# Side-chain replacements in a minibinder against the Escherichia coli X polypeptide

The target was the X polypeptide of Escherichia coli.

Target sequence: MKKWMLAICLMFINEICHATDCFDLAGRDYKIDPDLLRAISWKESRYRVNAIGINPVTGYGSGLMQVDSQHFNELARYGIKPEHLTTDPCMNIYTGAYYLAIAFKKWGVSWEAVGAYNAGFRKTERQNQRRLAYASDVYRIYTGIKSSKGIRIPATKKSLPEINSVQNN

Starting binder sequence: EDLIFVLLPFLFVRFLARRAIRKAKSKEELKKILKEFKRSFSAFEKLFRSFSKKSPEGREALRFFRESAKEVLEELVERFLE

Folding the sequences together gives this model.
């Protein structure tokens, strides 16, 4: 009797530990839907830990979240070396979530801010088009992830032209 | 400037500190981590104290910071005592 109750408690503790994978951990800490982080990772790398995305103007993106090489000076101040971003998936995910959280604080929790993760914050027509295209792709992946879990997204939340609209986290 | 732009980097630094503590393989590495902890957390403590004088949200953030710093230090001490 007592032993099976202890086993049940240990099973609950194990389930809590398993729910702390790196997308869930980063999402919890930064109050970002972990499935949004998963959608970005799929868009950026198709979940490839060692992905390198070449950008001949700005450098390259590294790993699951395609952390841009433009951030490496800041990351070095935190003690993060570039090789960690292609060999440590949890470090990569958490780093990507940090930069997405910055975007959300600058521009609000919005699909425009998701677009800024990829295309930055420069307010030009070209960059706006890049942000919108990226956000549209991520939105489709995100809704696909939610649908695979039986979660329905209301039609009014599908529109990306509502740049100042805020999705609830 | 804004409390949120202090809180977001702090969460990142706390995550990095905890991972470094878990991965450390020697007391020399732990001493290095302690030195970095003192430097970076002292800088954050000054910022959170400033916000605590401005709002209830700032007071909650300072309390959160102090609890987080205590937890990281306790993890460090546990590793030193192995």
């Amino acid at each position: 009797m007592k032993k099976w109750m202890l086993a049940i408690c240990l099973m609950f503790i194990n389930e809590i530990c398993h729910a702390t994978d790196c997308f869930d951990l980063a999402g919890r800490d930064y109050k970002i839907d972990p499935d949004l982080l998963r959608a970005i990772s799929w868009k950026e790398s198709r979940y490839r830990v060692n992905a390198i995305g070449i950008n001949p103007v700005t450098g390259y993106g590294s790993g699951l979240m395609q952390v841009d090489s433009q951030h490496f000076n800041e990351l070095a101040r935190y003690g993060i070396k570039p090789e960690h971003l292609t060999t440590d998936p949890c470090m990569n995910i958490y780093t990507g979530a940090y930069y997405l959280a910055i975007a959300f604080k600058k521009w609000g929790v919005s699909w425009e801010a998701v677009g800024a993760y990829n295309a930055g914050f420069r307010k030009t027509e070209r960059q706006n088009q890049r942000r919108l295209a990226y956000a549209s792709d991520v939105y489709r992946i995100y809704t696909g992830i939610k649908s695979s879990k039986g979660i329905r997204i209301p039609a009014t939340k599908k529109s990306l032209p509502e740049i100042n609209s805020v999705q609830n986290n | 400037e804004d409390l949120i732009f202090v809180l977001l980097p702090f969460l990142f630094v706390r995550f990095l500190a905890r991972r470094a503590i878990r991965k450390a393989k020697s007391k020399e590495e732990l001493k290095k981590i302690l030195k970095e902890f003192k430097r970076s957390f002292s800088a954050f403590e000054k910022l959170f104290r400033s916000f605590s004088k401005k709002s209830p949200e700032g007071r909650e953030a300072l309390r959160f910071f102090r609890e987080s710093a205590k937890e990281v230090l306790e993890e460090l001490v546990e590793r030193f005592l192995e």

Nothing was measured experimentally; all structures and binding effects were computational predictions.

## The surface around target D88 and M91

The first trial assessed R19→Y + E71→S, and the binder was predicted to outperform the starting design. On the binder's first helix, R19 had formed a salt bridge with target D88. Tyrosine hydrogen-bonded to D88 and lay against both it and target M91, although binder K23 lost its bridge to D88. Position 71, on the third helix, made no stable target contact, so the added packing was a plausible but unisolated cause. This variant became the incumbent.

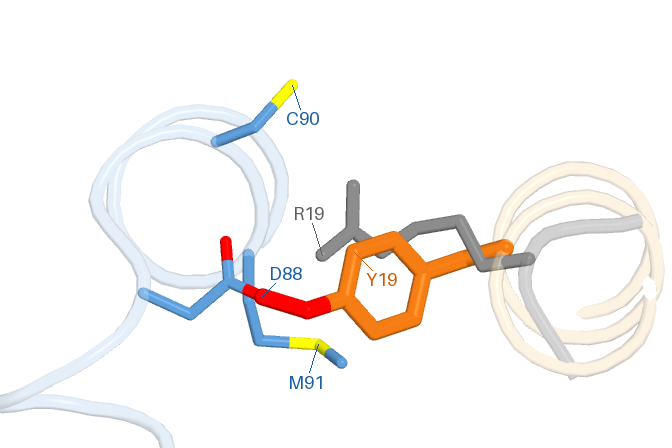
R19→Y, with the old side chain in gray, the new one in orange, and target D88, C90 and M91 in blue. The close-ups each come from a single predicted structure, whose polar contacts are dashed; the text follows the consensus of the predictions, so the two can differ.

Predicted affinity following F15→L fell far below the incumbent's. Binder F15 had rested against target L25, C90, M91 and Y94, a largely hydrophobic patch. With leucine, the binder could not be placed reliably, suggesting that the patch needed the broad aromatic ring.

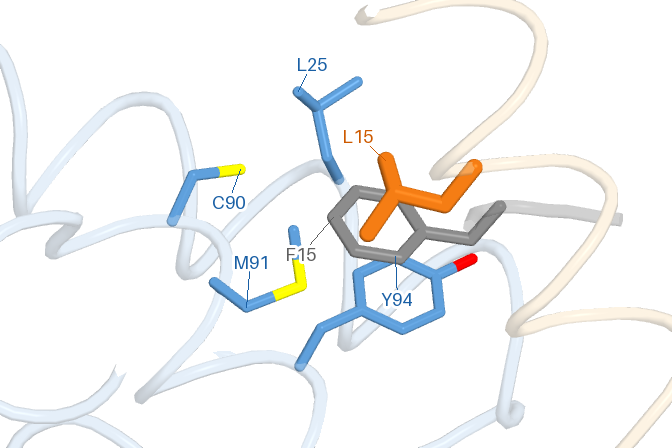
F15→L beside target L25, C90, M91 and Y94.

The binder bearing F15→V was predicted to underperform the incumbent by a wide margin. Valine is smaller still, and the binding geometry was again uncertain. Hydrophobic character alone seemed insufficient, and F15 was retained.

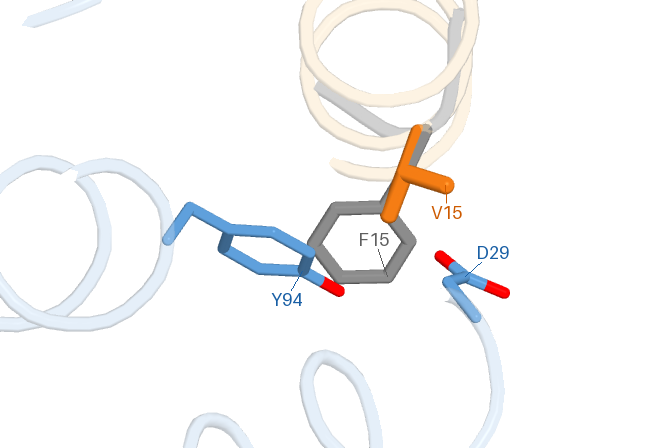
F15→V near target D29 and Y94, with the old binder superimposed on the new pose.

The modelled interface with A17→I was likely about as good as the incumbent's. Although on the first helix, neither residue touched the target consistently, so the extra bulk apparently had nothing to engage. Alanine was kept.

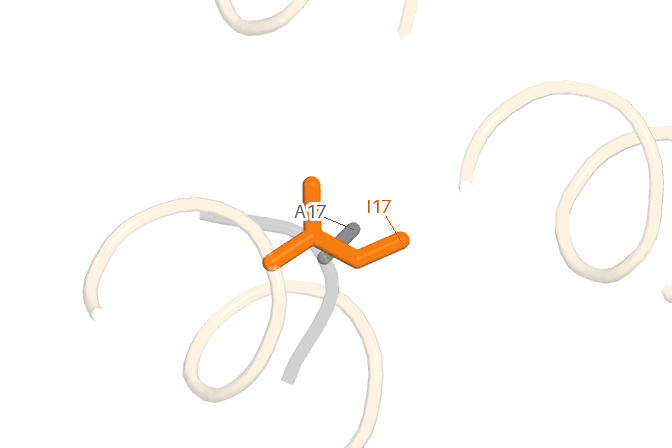
A17→I, with no target residue near enough to be drawn.

## The target's tyrosines and the D88 loop

The F12→L variant's predicted affinity was much higher than the incumbent's. Leucine preserved the backbone hydrogen bond to target Y30 and the packing against Y78, I80, Y94 and Y98, while giving up L75 and T95. Binder L8 newly reached target Y98, and binder P9 reached target Y78. In this sequence, the smaller residue may have let its neighbours settle closer. L12 was carried forward.

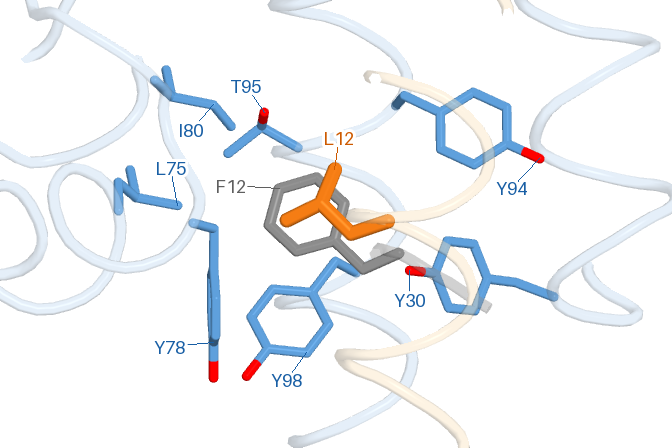
F12→L among target Y30, L75, Y78, I80, Y94, T95 and Y98.

When Y19→S + K38→R + L47→E + F51→L was assessed, the binder slightly underperformed the incumbent in the predictions. Serine only grazed target D88 and M91, and binder L12 lost target Y94, although binder K23 regained its salt bridge. The other replacements, on the second helix, had no lasting target contacts. Loss of the ring may have contributed, but was not tested alone. The set was discarded.

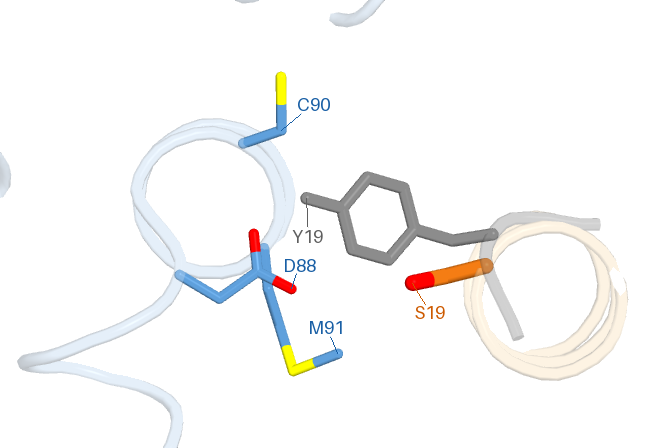
Y19→S beside target D88, C90 and M91.

Computed affinity after L8→F decreased relative to the incumbent. Phenylalanine kept leucine's contacts with target Y30, Y98, A101 and I102 and added K105. However, binder F5 lost K105, and binder L16 exchanged target Y78 and M91 for G79. The ring perhaps disturbed the seating of the helix, and L8 stayed.

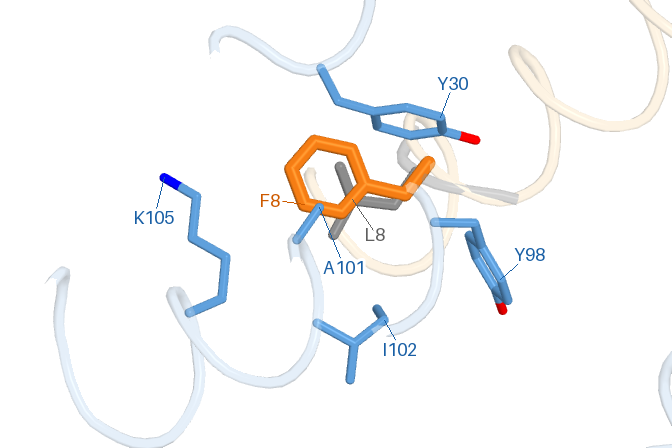
L8→F among target Y30, Y98, A101, I102 and K105.

The binder bearing Y19→W was predicted to outperform the incumbent, and replaced it. Tryptophan retained the hydrogen bond to target D88 and the packing against D88 and M91, and extended to H84. Binder K23 again bridged to D88, while binder L16 moved from target Y78 and M91 to G79. The indole plausibly suited this site by combining a wider surface with a hydrogen-bond donor.

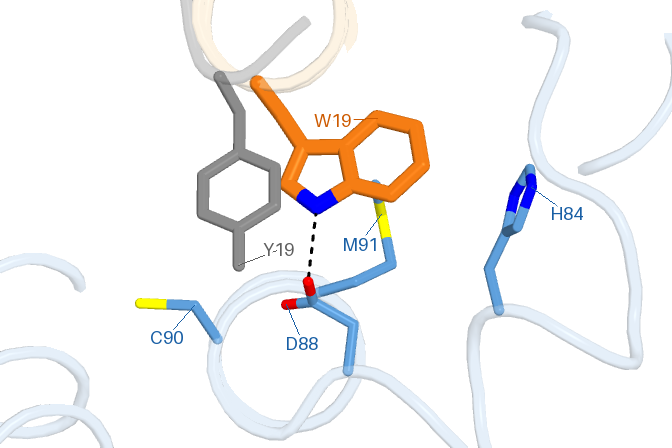
Y19→W beside target H84, D88, C90 and M91.

## The middle of the binder's first helix

With R14→Y + L16→W, the predicted interface was likely on a par with the incumbent's. Position 14 lost its salt bridge to target D29 and found no stable substitute. Binder W16 kept target G79 and I80, added M91 and hydrogen-bonded to the G79 backbone. Farther away, binder R39 reached target R77, and binder E78 met target M1 and W4. Gains and losses may have cancelled, and neither replacement was adopted.

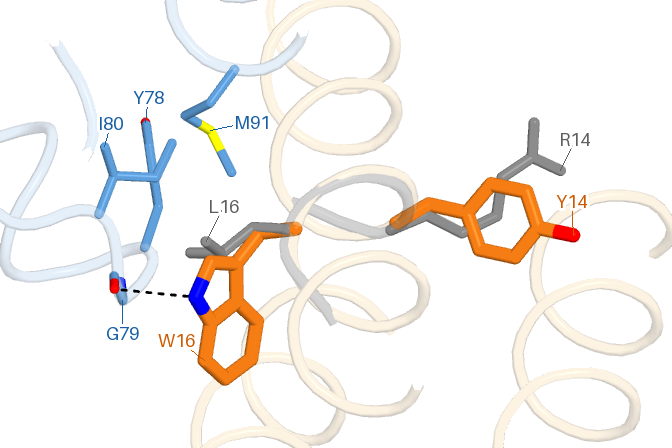
R14→Y + L16→W with target Y78, G79, I80 and M91, the old binder overlaid on the new pose.

The L12→F variant's computed affinity appeared lower than the incumbent's. Phenylalanine recovered target L75 and T95, but binder L8 lost target Y98, binder P9 lost target Y78, and binder F5 lost target I102. This supported the inference that, among these neighbours, the ring gained contacts at their expense. Leucine remained.

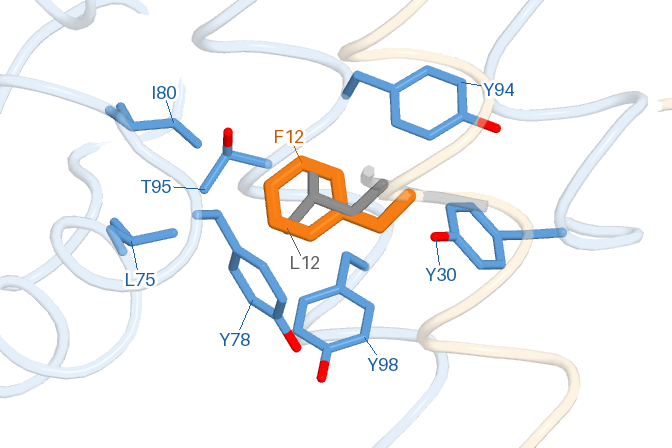
L12→F among target Y30, L75, Y78, I80, Y94, T95 and Y98.

On assessment of L11→P, the binder was predicted to fall far short of the incumbent. Proline still touched target Y30, but the binder shifted: its L8 lost packing against Y30, and its L12 left target Y78 and Y98. Proline lacks the amide hydrogen used in helical hydrogen bonds and probably distorted this segment. It was rejected.

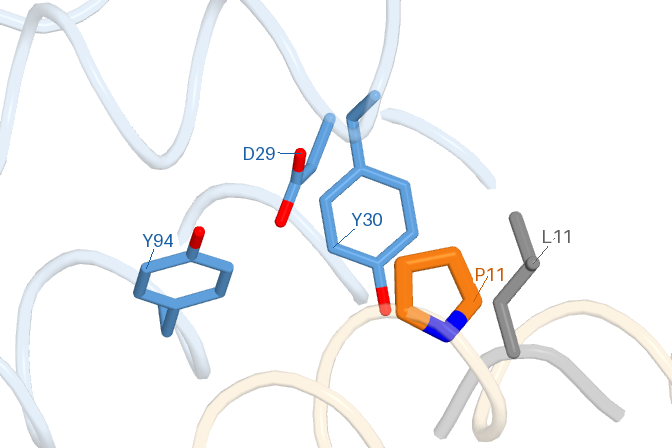
L11→P near target D29, Y30 and Y94.

Predicted affinity following P9→W decreased, and the incumbent stood. Tryptophan kept proline's partners, target Y78 and Y98, while adding contact with E74 and a hydrogen bond to Y78. Yet binder L12 lost target Y78, I80 and Y94, suggesting that the bulky ring displaced more useful packing.

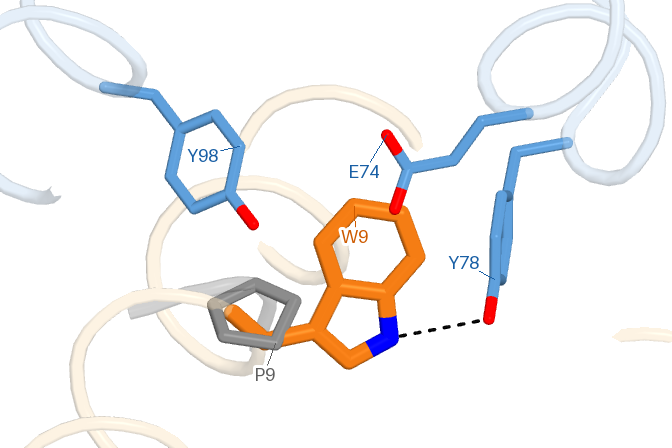
P9→W beside target E74, Y78 and Y98.

## From target K105 across the binding face

The binder bearing F5→D + L8→I + P9→D + I33→V outperformed the incumbent in the predictions, and the whole set was carried forward. Position 5 traded packing against target I102 and K105 for a salt bridge with K105, which binder D2 also engaged. Binder I8 kept the backbone hydrogen bond to target Y30 and exchanged I102 for K105. Binder D9 hydrogen-bonded to target Y98 in place of proline's packing, while position 33, on the second helix, had no steady partner. Charge complementarity around the lysine was a reasonable explanation, but no single replacement could be credited.

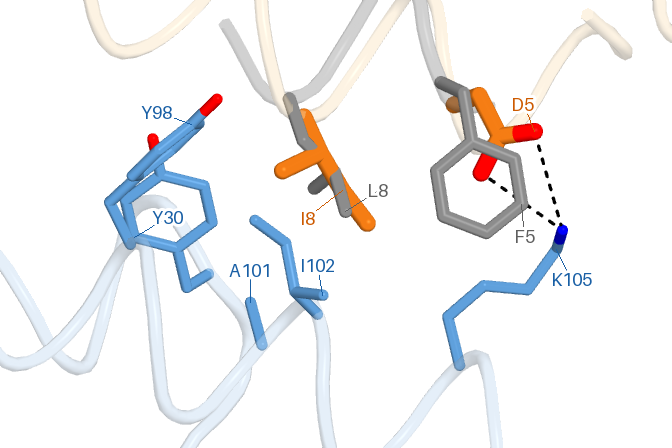
F5→D + L8→I among target Y30, Y98, A101, I102 and K105.

The computed interface for D5→E + D9→T + W19→D + S42→G was likely about equal to the incumbent's. Binder E5 touched target K105 without a salt bridge, and binder T9 lay against target Y78 instead of bonding to Y98. Binder D19 gave up the indole's contacts and put negative charge near target D88. Position 42 had no stable target contact, and binder L12 regained target I80. The contacts did not explain why these apparent losses were tolerated. The incumbent was kept.

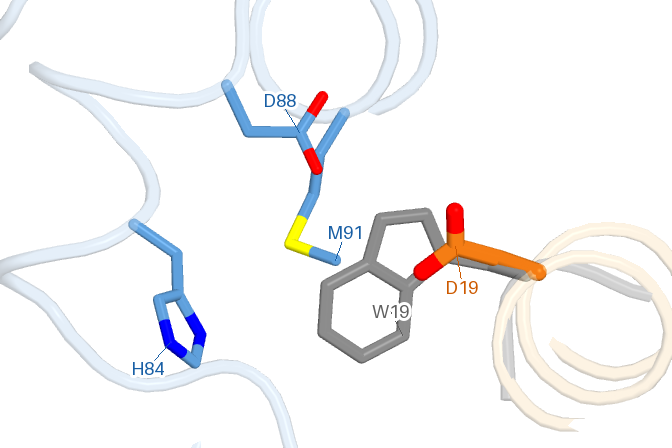
W19→D beside target H84, D88 and M91.

Tried in this newer background, L12→F seemingly left predicted affinity about the same as the incumbent's. Phenylalanine added target L75, I80 and T95, this time costing its neighbours no contacts, and the binder also met target V166, Q167 and N169. The preference for leucine thus appeared to depend on the surrounding sequence. L12 was retained.

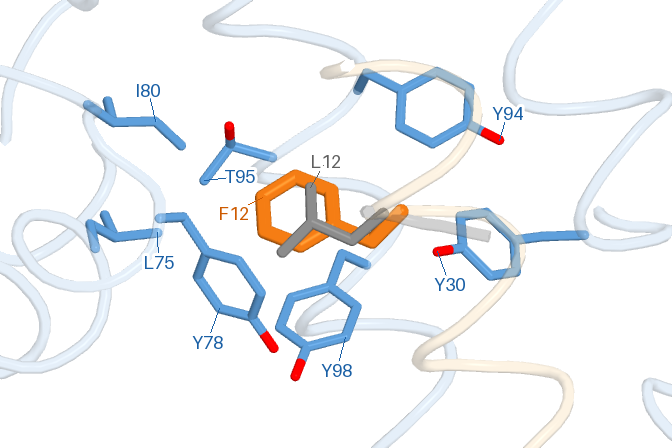
L12→F with target Y30, L75, Y78, I80, Y94, T95 and Y98.

## The interface as a whole

The best design carried F5→D + L8→I + P9→D + F12→L + R19→W + I33→V + E71→S. It was predicted to be far better than the starting binder, and its interface was modelled with confidence.

Final binder sequence: EDLIDVLIDFLLVRFLARWAIRKAKSKEELKKVLKEFKRSFSAFEKLFRSFSKKSPEGREALRFFRESAKSVLEELVERFLE

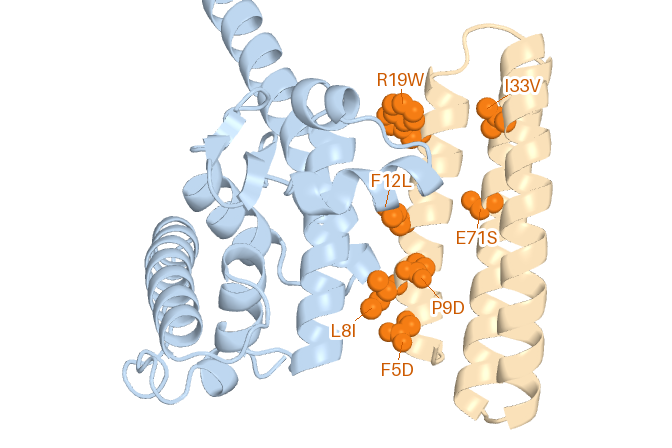
The final complex, with the target in pale blue, the binder in pale orange and the side chains that differ from the start as orange spheres.

The predictions favored a continuous helix presenting hydrophobic residues at binder positions 8, 11, 12, 15 and 16 to the target's tyrosine-rich surface. Position 15 did best with phenylalanine against target L25, C90, M91 and Y94. Aliphatic residues suited position 8, and leucine matched or surpassed phenylalanine at 12. Around this core, the favored design placed acidic residues at 2 and 5 beside target K105, a hydrogen-bond acceptor at 9 beside target Y98, and basic residues at 14 and 23 opposite target D29 and D88, though none was tested alone. Tryptophan was preferred to tyrosine at 19, without appearing indispensable.

The predictions disfavored smaller aliphatic residues at 15, proline at 11, and bulky aromatic rings at 8 or 9, where extra local contacts came with lost packing elsewhere along the helix.